# Mutating a minibinder against the RutC family protein PH0854

The target is the RutC family protein PH0854 from Simkania.

Target sequence: MSEIQFVETNEAAQPLGHYSQAVIHNGVVYVATQLGIVPSKPIVVGSIEEQTYAALSNVQAILHAAGSDLTKVLKITIYLSDIQLWEQVNTVYMQFFKDHKPARGVIPCGTFHKGFQIAIDTIASL

Starting minibinder: EKYPVPFFLVLKSEKDAEELYEKLVKNKDKYKLGEISVAKNIILIIARSAKDENDPEEVRKALEKALKENGYEVTKSGNTLRVRPKK

Computed backbone of the complex, before any changes:
């Protein structure tokens, strides 16, 4: 039986509740949902571009701490409070992923904590 | 804890963004801007607060000055500047 490994890093937003930044099991990294929170800074809701950049930076830092990276992302789900934000989000997103094309969902939904407009779920391999 | 500080210059079109990008790259050393890239209608500038280079507040001031001197109007919110040519 393989053990569940828990990932922690100061290079990404700290958990605001009862969860880990990521867990690893059977060579798969499950990254907790990331908001556009800048680590070690007061929580400020920036523009959608700033939120997207910060959320993806958190994902990247967590994957790095897990021994993975963005090129190993298998599935990414982007939750948006307003689908009209999609073009701006996608522009920033492409700067992170470049030539890597993970399976992707873009899901319009309700509002997020403190008025954030984007949340990102990520599953990656080691 | 050295989170790189991004600045976003958002223009109406990809053509406008490429035009501005070329001007900023030509004057990168003059304005002491950090890493600069462009995708579609957005210019991304990464400021780093290490030592005496690329201080986020100095980069912000330099960007605003450069934009106004080069005939652009700017609407700002945090580190995002919505940029358009001045008539």

The structures are computed, and every statement about binding is deduced from them with no measurement behind it.

## The strands facing target Tyr53

The first candidate, Phe8Asn/Leu44Tyr/Arg82Trp, is a far poorer predicted binder than the reference, meaning the best design so far, which is initially the starting one. In the reference, binder Phe8 lies against target Glu49, Glu50 and Tyr53, binder Leu44 against target Tyr53 and Gln95, and binder Arg82 forms a salt bridge with target Glu49. The candidate has no reliable placement, plausibly because it gives up a ring and a charge pair together.

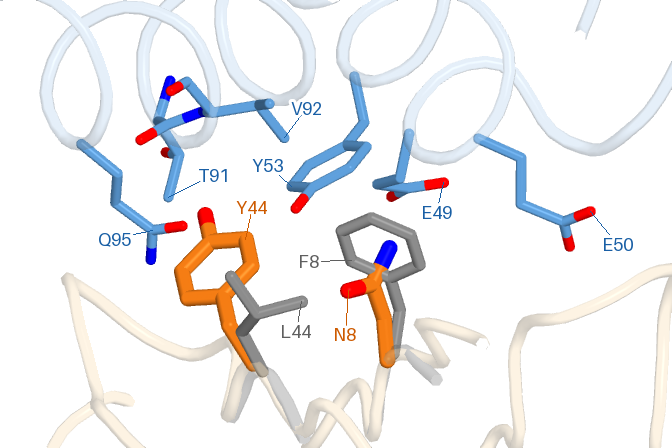
Phe8Asn and Leu44Tyr, overlaid on the reference pose near target Glu49, Glu50, Tyr53 and Gln95, with old side chains gray, new ones orange and target residues blue. Here and below, any dashes link polar atoms that lie close in one sampled model; the discussion ignores those that don't recur across predictions.

With Pro6Ala/Pro56Tyr, predicted affinity falls sharply. Binder Pro6 rests on target Tyr53, a favorable pairing of proline with an aromatic ring, while Pro56, in the binder's second helix, has no lasting contact. The candidate's pose is uncertain, but the interface proline is the likelier loss.

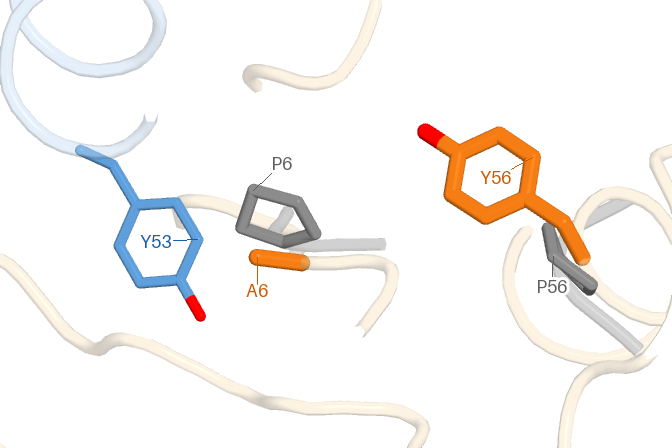
Pro6Ala and Pro56Tyr, shown with target Tyr53.

Pro6Lys/Val10Ala/Ile42Met is predicted to weaken binding greatly. Besides Pro6, it replaces binder Val10, which grazes target Glu49, and binder Ile42, which leans on target Thr91. Compact nonpolar side chains become smaller or floppier, though without a dependable pose I cannot apportion the effect.

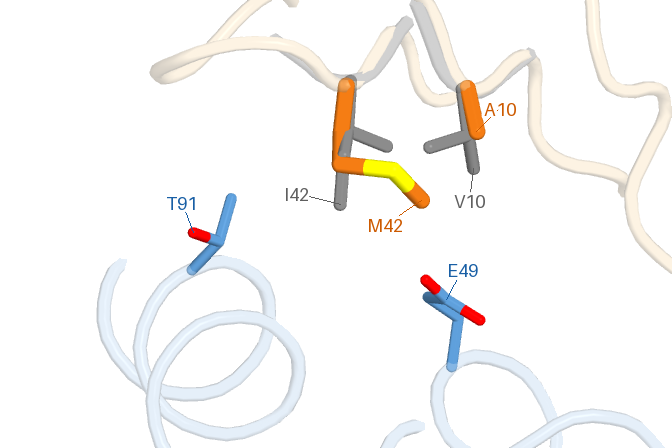
Ile42Met and Val10Ala, overlaid on the reference pose beside target Thr91 and Glu49.

## The N-terminal loop and its neighboring strands

Glu1Leu/Tyr3His leaves predicted affinity about unchanged, and the reference stays. Tyr3, in the binder's opening loop, spans target Val38, Pro39, Tyr53 and Ser57, whereas histidine keeps only Pro39 and Ser57. Binder Leu1 brushes target Glu11, where glutamate had no steady partner. Either the smaller ring suffices or the leucine compensates.

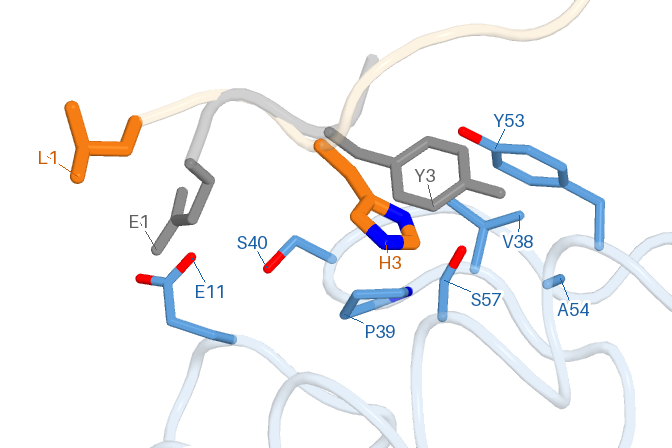
Tyr3His and Glu1Leu with target Glu11, Val38, Pro39, Tyr53 and Ser57.

Tyr3Ile/Phe8Asn/Thr80Lys makes a much poorer predicted binder. Both of the binder's rings beside target Tyr53 go, as does binder Thr80, which hydrogen-bonds to target Ser47 and Glu50. Lysine might seem suited to that acidic patch, but cannot copy a short hydroxyl's geometry. No trustworthy pose emerges.

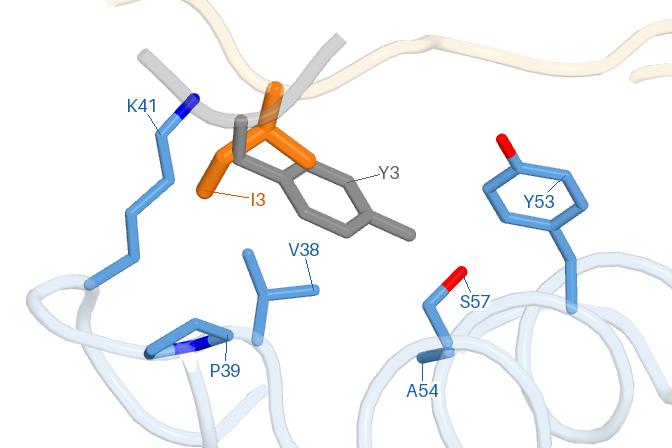
Tyr3Ile among target Val38, Pro39, Tyr53 and Ser57.

Predicted affinity drops for Tyr3Phe/Val38Thr/Leu44Asn, and its placement is unresolved. The binder loses the Tyr3 hydroxyl, while its Val38, which skims target Gln95, and its Leu44 both turn polar. Less nonpolar cover around target Tyr53 and Gln95 is one possible cause.

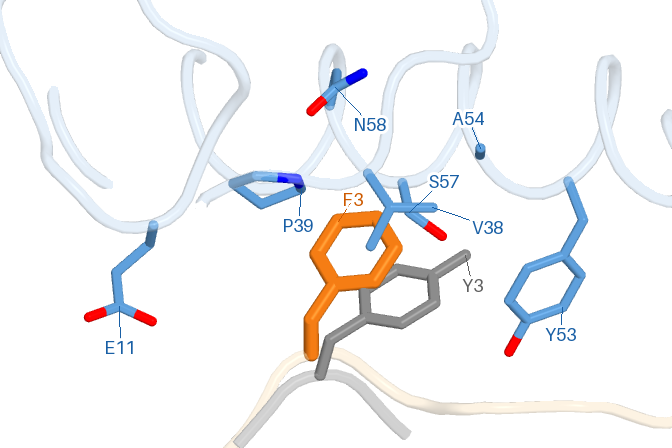
Tyr3Phe with target Val38, Pro39, Tyr53 and Ser57.

## The target helix bearing Thr91, Met94 and Gln95

Lys40Tyr/Ile46Met is predicted to weaken binding. Lys40, in a binder loop, lies along target Met94, and binder Ile46 adjoins target Tyr53. A rigid ring may fit worse than lysine's pliable stem, or methionine worse than branched isoleucine; the pose is too doubtful to tell.

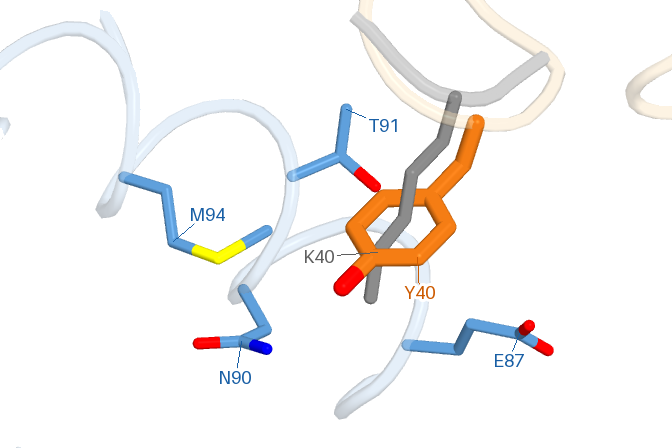
Lys40Tyr near target Glu87, Thr91 and Met94.

Pro4Arg/Ala39Lys/Leu44Thr is a better predicted binder and becomes the reference. On the binder's second strand, Ala39 met target Gln95, whereas the longer lysine reaches target Thr91 and Met94. Binder Thr44 trades leucine's contacts with target Tyr53 and Gln95 for a hydrogen bond to Gln95, and binder Arg4, like the proline, only skims target Tyr53. The added reach and the hydrogen bond could each help, but neither is tested alone.

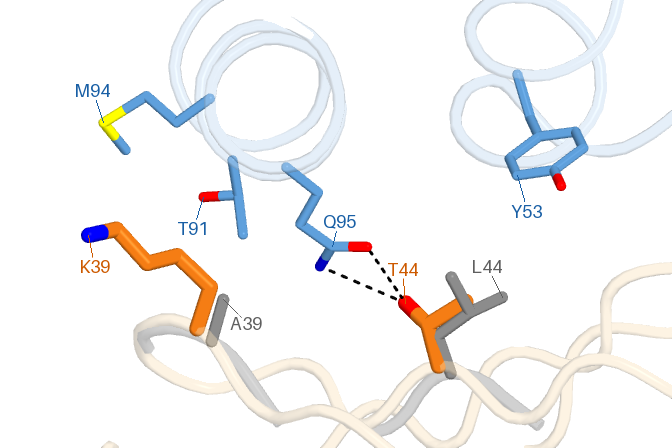
Ala39Lys and Leu44Thr facing target Tyr53, Thr91, Met94 and Gln95.

## Across the face, from target Tyr53 to Met94

Predicted affinity falls steeply with Arg4Ile/Pro6Gly, which finds no convincing pose. Binder Arg4 has only a glancing contact with target Tyr53, so I suspect the glycine, which removes the proline ring from that tyrosine and loosens the binder's first strand.

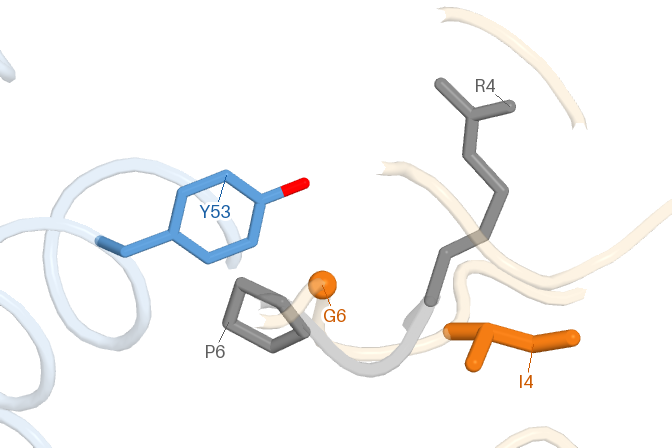
Arg4Ile and Pro6Gly beside target Tyr53.

Glu1Asp/Lys39Arg/Lys40Met is a far poorer predicted binder. Binder Glu1 lightly touches target Glu11 and His64 in the reference, and both lysines lie against target Met94. These look like mild substitutions, yet the candidate cannot be placed with confidence, and the contacts do not explain so large a loss.

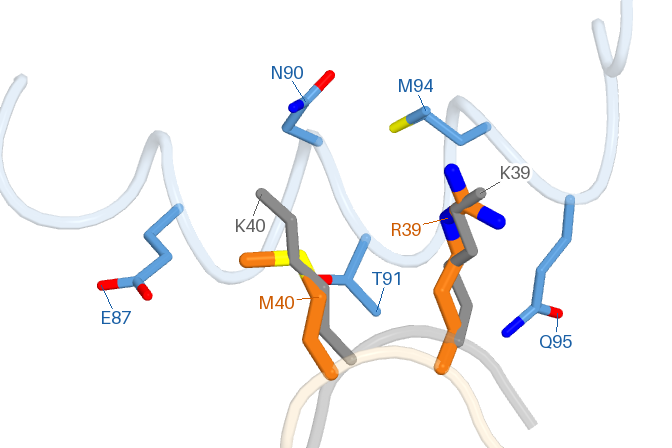
Lys39Arg and Lys40Met near target Glu87, Thr91, Met94 and Gln95.

Glu1Lys/Phe8Trp/Arg82Val is also predicted to weaken binding severely. The binder's first residue reverses charge, valine cannot maintain the salt bridge to target Glu49, and tryptophan may be too bulky beside target Glu50 and Tyr53. With the pose unsettled, these remain inferences.

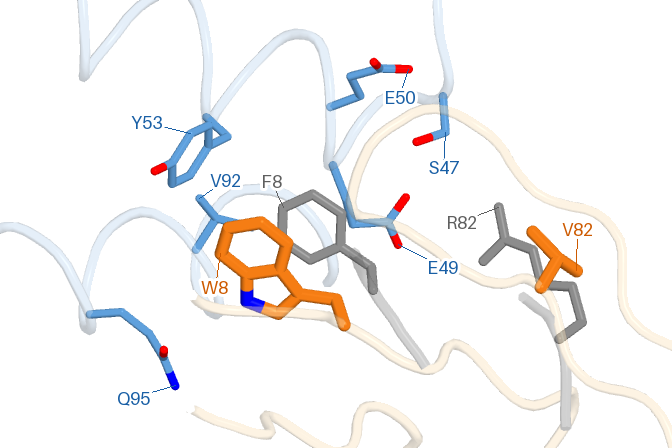
Phe8Trp and Arg82Val with target Ser47, Glu49, Glu50 and Tyr53.

## The patch between target Pro39 and Ser57

Tyr3His/Lys40Glu/Thr44Ser lowers predicted affinity. Binder Tyr3 covers target Val38, Pro39, Tyr53, Ala54 and Ser57, but histidine here moves to target Glu11. Binder Glu40 still meets target Met94, while Ser44 loses the hydrogen bond and only grazes target Gln95. Binder Lys39, Ile42 and Ile46 also leave target Thr91, Glu49 and Tyr53 respectively, suggesting that the whole interface loosens.

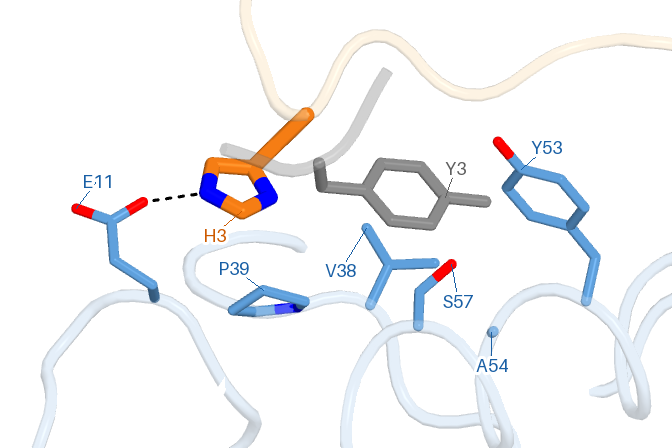
Tyr3His with target Glu11, Val38, Pro39, Tyr53 and Ser57.

Tyr3Leu/Pro6Ala/Val10Thr is a much poorer predicted binder, with no credible pose. It takes two binder rings away from target Tyr53 and adds a hydroxyl where binder Val10 brushes target Glu49. The smaller side chains probably leave that tyrosine less well covered.

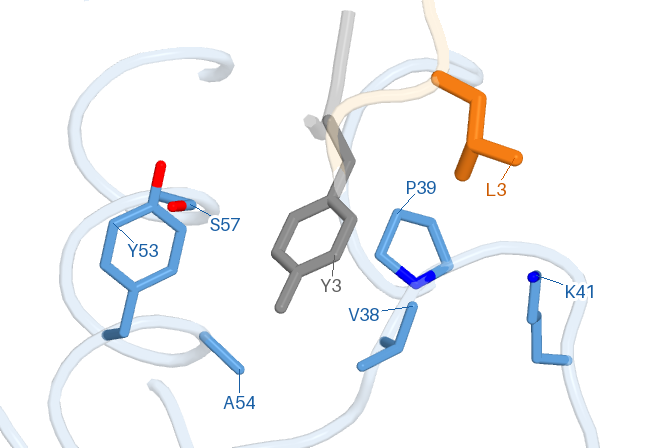
Tyr3Leu, overlaid on the reference pose among target Val38, Pro39, Tyr53 and Ser57.

For Lys2Arg/Phe8Leu/Lys40Arg, predicted affinity falls a long way and the placement is unreliable. Both arginines preserve the binder's charge, near target Glu11 and Met94 respectively. Leucine keeps position 8 nonpolar but lacks a flat aromatic face for target Glu49, Glu50 and Tyr53, which may matter more.

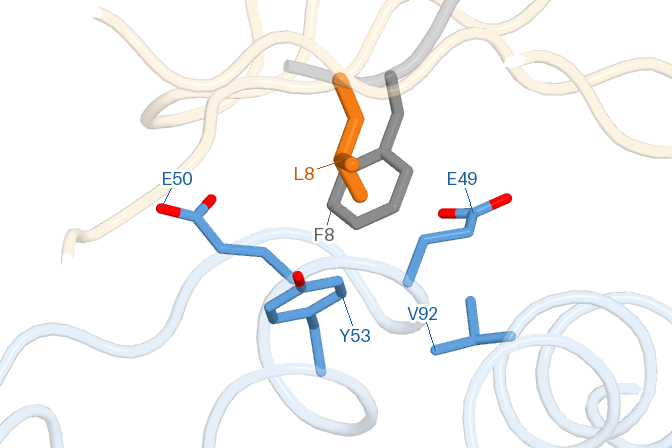
Phe8Leu against target Glu49, Glu50, Tyr53 and Val92.

Tyr3Phe/Lys39Ser is predicted to weaken binding. Of the tyrosine's partners, binder Phe3 keeps only target Pro39, hinting that the hydroxyl helps seat the ring. Binder Ser39 makes only faint contact with target Thr91, Met94 and Gln95, presumably being too short to lie along the helix as lysine does.

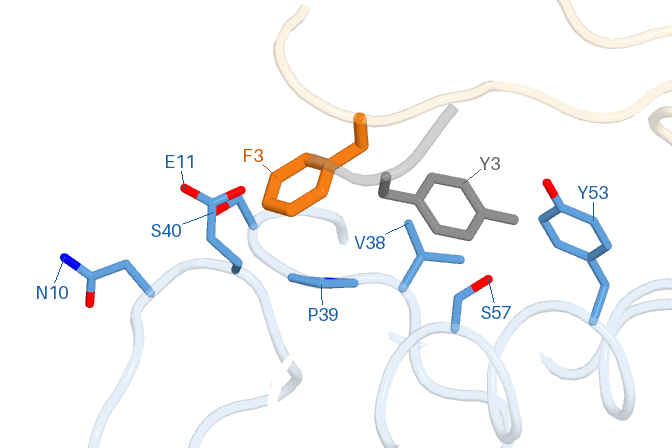
Tyr3Phe near target Val38, Pro39, Tyr53 and Ser57.

## The binder's helices and the rim of the interface

With Lys23Glu/Pro56Tyr, predicted affinity rises, and this candidate becomes the reference. Both positions lie in binder helices, and neither holds a steady target contact before or after. Elsewhere, binder Glu53 gains a salt bridge to target Lys41, and binder Val10 settles against target Glu49 as Ile42 leaves it. The effect seems indirect, perhaps a shift of the second helix once its proline is gone. Pro56Tyr also accompanied Pro6Ala earlier, which strengthens the case that Pro6 was the loss there.

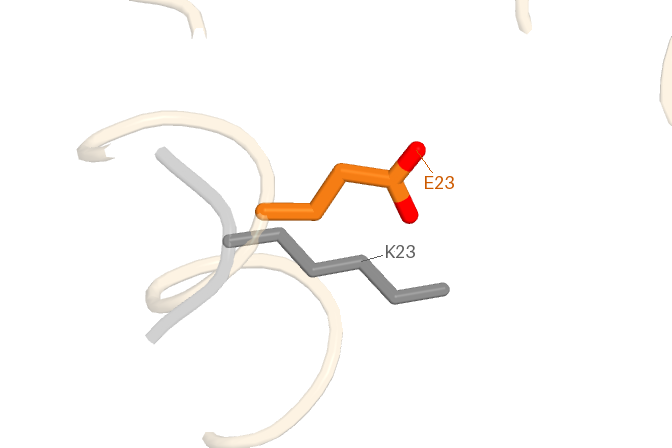
Lys23Glu, with no target residue near enough to be drawn.

Tyr3Asp/Gly78Leu/Arg82Glu is a far poorer predicted binder, without a dependable pose. Aspartate puts a charge on the largely nonpolar patch under binder Tyr3, and leucine adds bulk where the binder's loop skims target Glu50. Binder Glu82 would face target Glu49, probably turning attraction into repulsion.

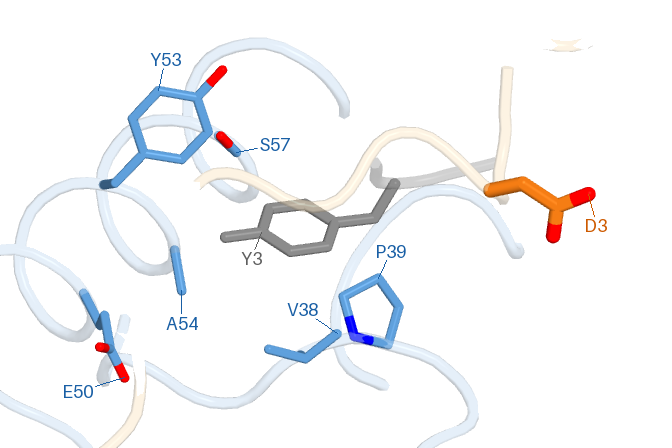
Tyr3Asp, overlaid on the reference pose by target Val38, Pro39, Tyr53 and Ser57.

Glu1Val/Thr44Leu/Asn54Lys is predicted to strengthen binding and is carried forward. Binder Val1 rests against target His64, where glutamate only hovered by target Glu11, perhaps repelled by its like charge. The restored binder Leu44 exchanges the hydrogen bond for contact with target Tyr53 and Gln95, so threonine is not essential. Binder position 54 makes no steady contact either way. Binder Arg4 also gains a backbone hydrogen bond to target Tyr53, and binder Phe8 reaches target Val92. No single mutation can be credited.

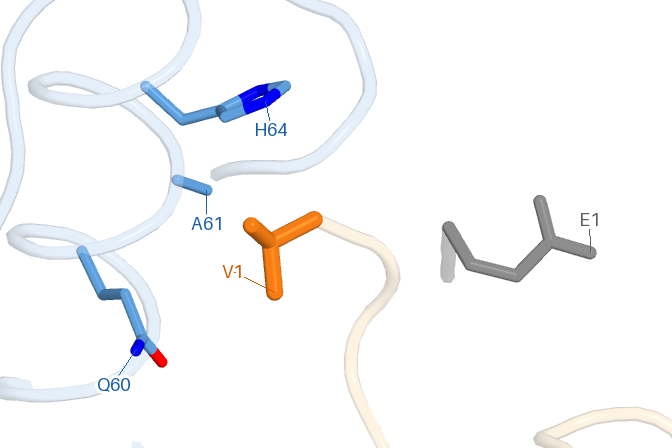
Glu1Val near target Gln60, Ala61 and His64, with the previous binder overlaid on the new pose.

Lys2Gly/Pro6Ala/Glu58Lys lowers predicted affinity. Binder Lys2 lay against target Glu11, whereas glycine only brushes target Glu11 and Ala61; binder position 58 stays out of steady contact. Binder Ala6 still meets target Tyr53, but binder Tyr3 loses target Ser57 and binder Ile46 loses target Tyr53. A more flexible N-terminal segment may hold its neighbors less precisely.

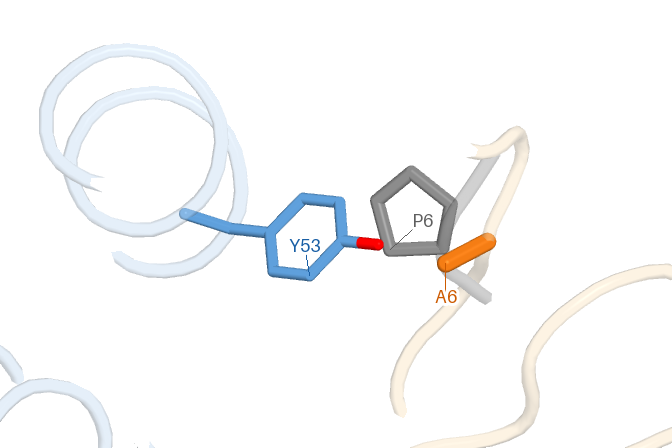
Pro6Ala beside target Tyr53.

## The whole interface

The best design is the Glu1Val/Thr44Leu/Asn54Lys candidate, a far better predicted binder than the start, with a confidently modelled interface. Overall it carries Glu1Val/Pro4Arg/Lys23Glu/Ala39Lys/Asn54Lys/Pro56Tyr, with Leu44 back as it began.

Final sequence: VKYRVPFFLVLKSEKDAEELYEELVKNKDKYKLGEISVKKNIILIIARSAKDEKDYEEVRKALEKALKENGYEVTKSGNTLRVRPKK

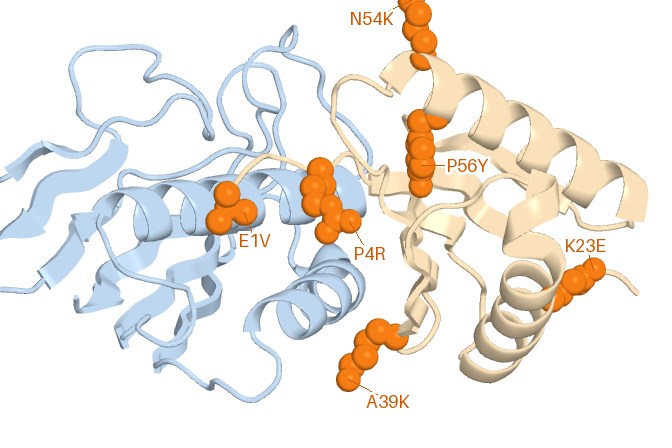
The final complex, with the target pale blue, the binder pale orange and side chains that differ from the start as orange spheres.

The predictions favor a binder that surrounds target Tyr53 with rings and branched nonpolar side chains: Tyr3, Pro6, Phe8, Leu44 and Ile46. Position 3 does best as tyrosine, which also covers the target's Val38–Pro39 loop, although histidine is tolerated in one setting. Position 44 can alternatively be a threonine that hydrogen-bonds to target Gln95.

At the target's Ser47, Glu49 and Glu50, they favor the binder's Arg82 salt bridge, the Thr80 hydrogen bonds and the Asn79 backbone, with Val10 alongside. Along target Thr91 and Met94, the binder's long lysines at 39 and 40 and its Ile42 are preferred. At the rim, the favored design sets Val1 against target His64, Lys2 against target Glu11 and Glu53 against target Lys41.

They argue against replacing binder Pro6, Phe8 or Arg82, making position 3 aliphatic or acidic, putting glycine in the N-terminal segment, or assuming that arginine can stand in for lysine. Because every candidate combines mutations, these are preferences drawn from recurring patterns, and no single residue's contribution is isolated.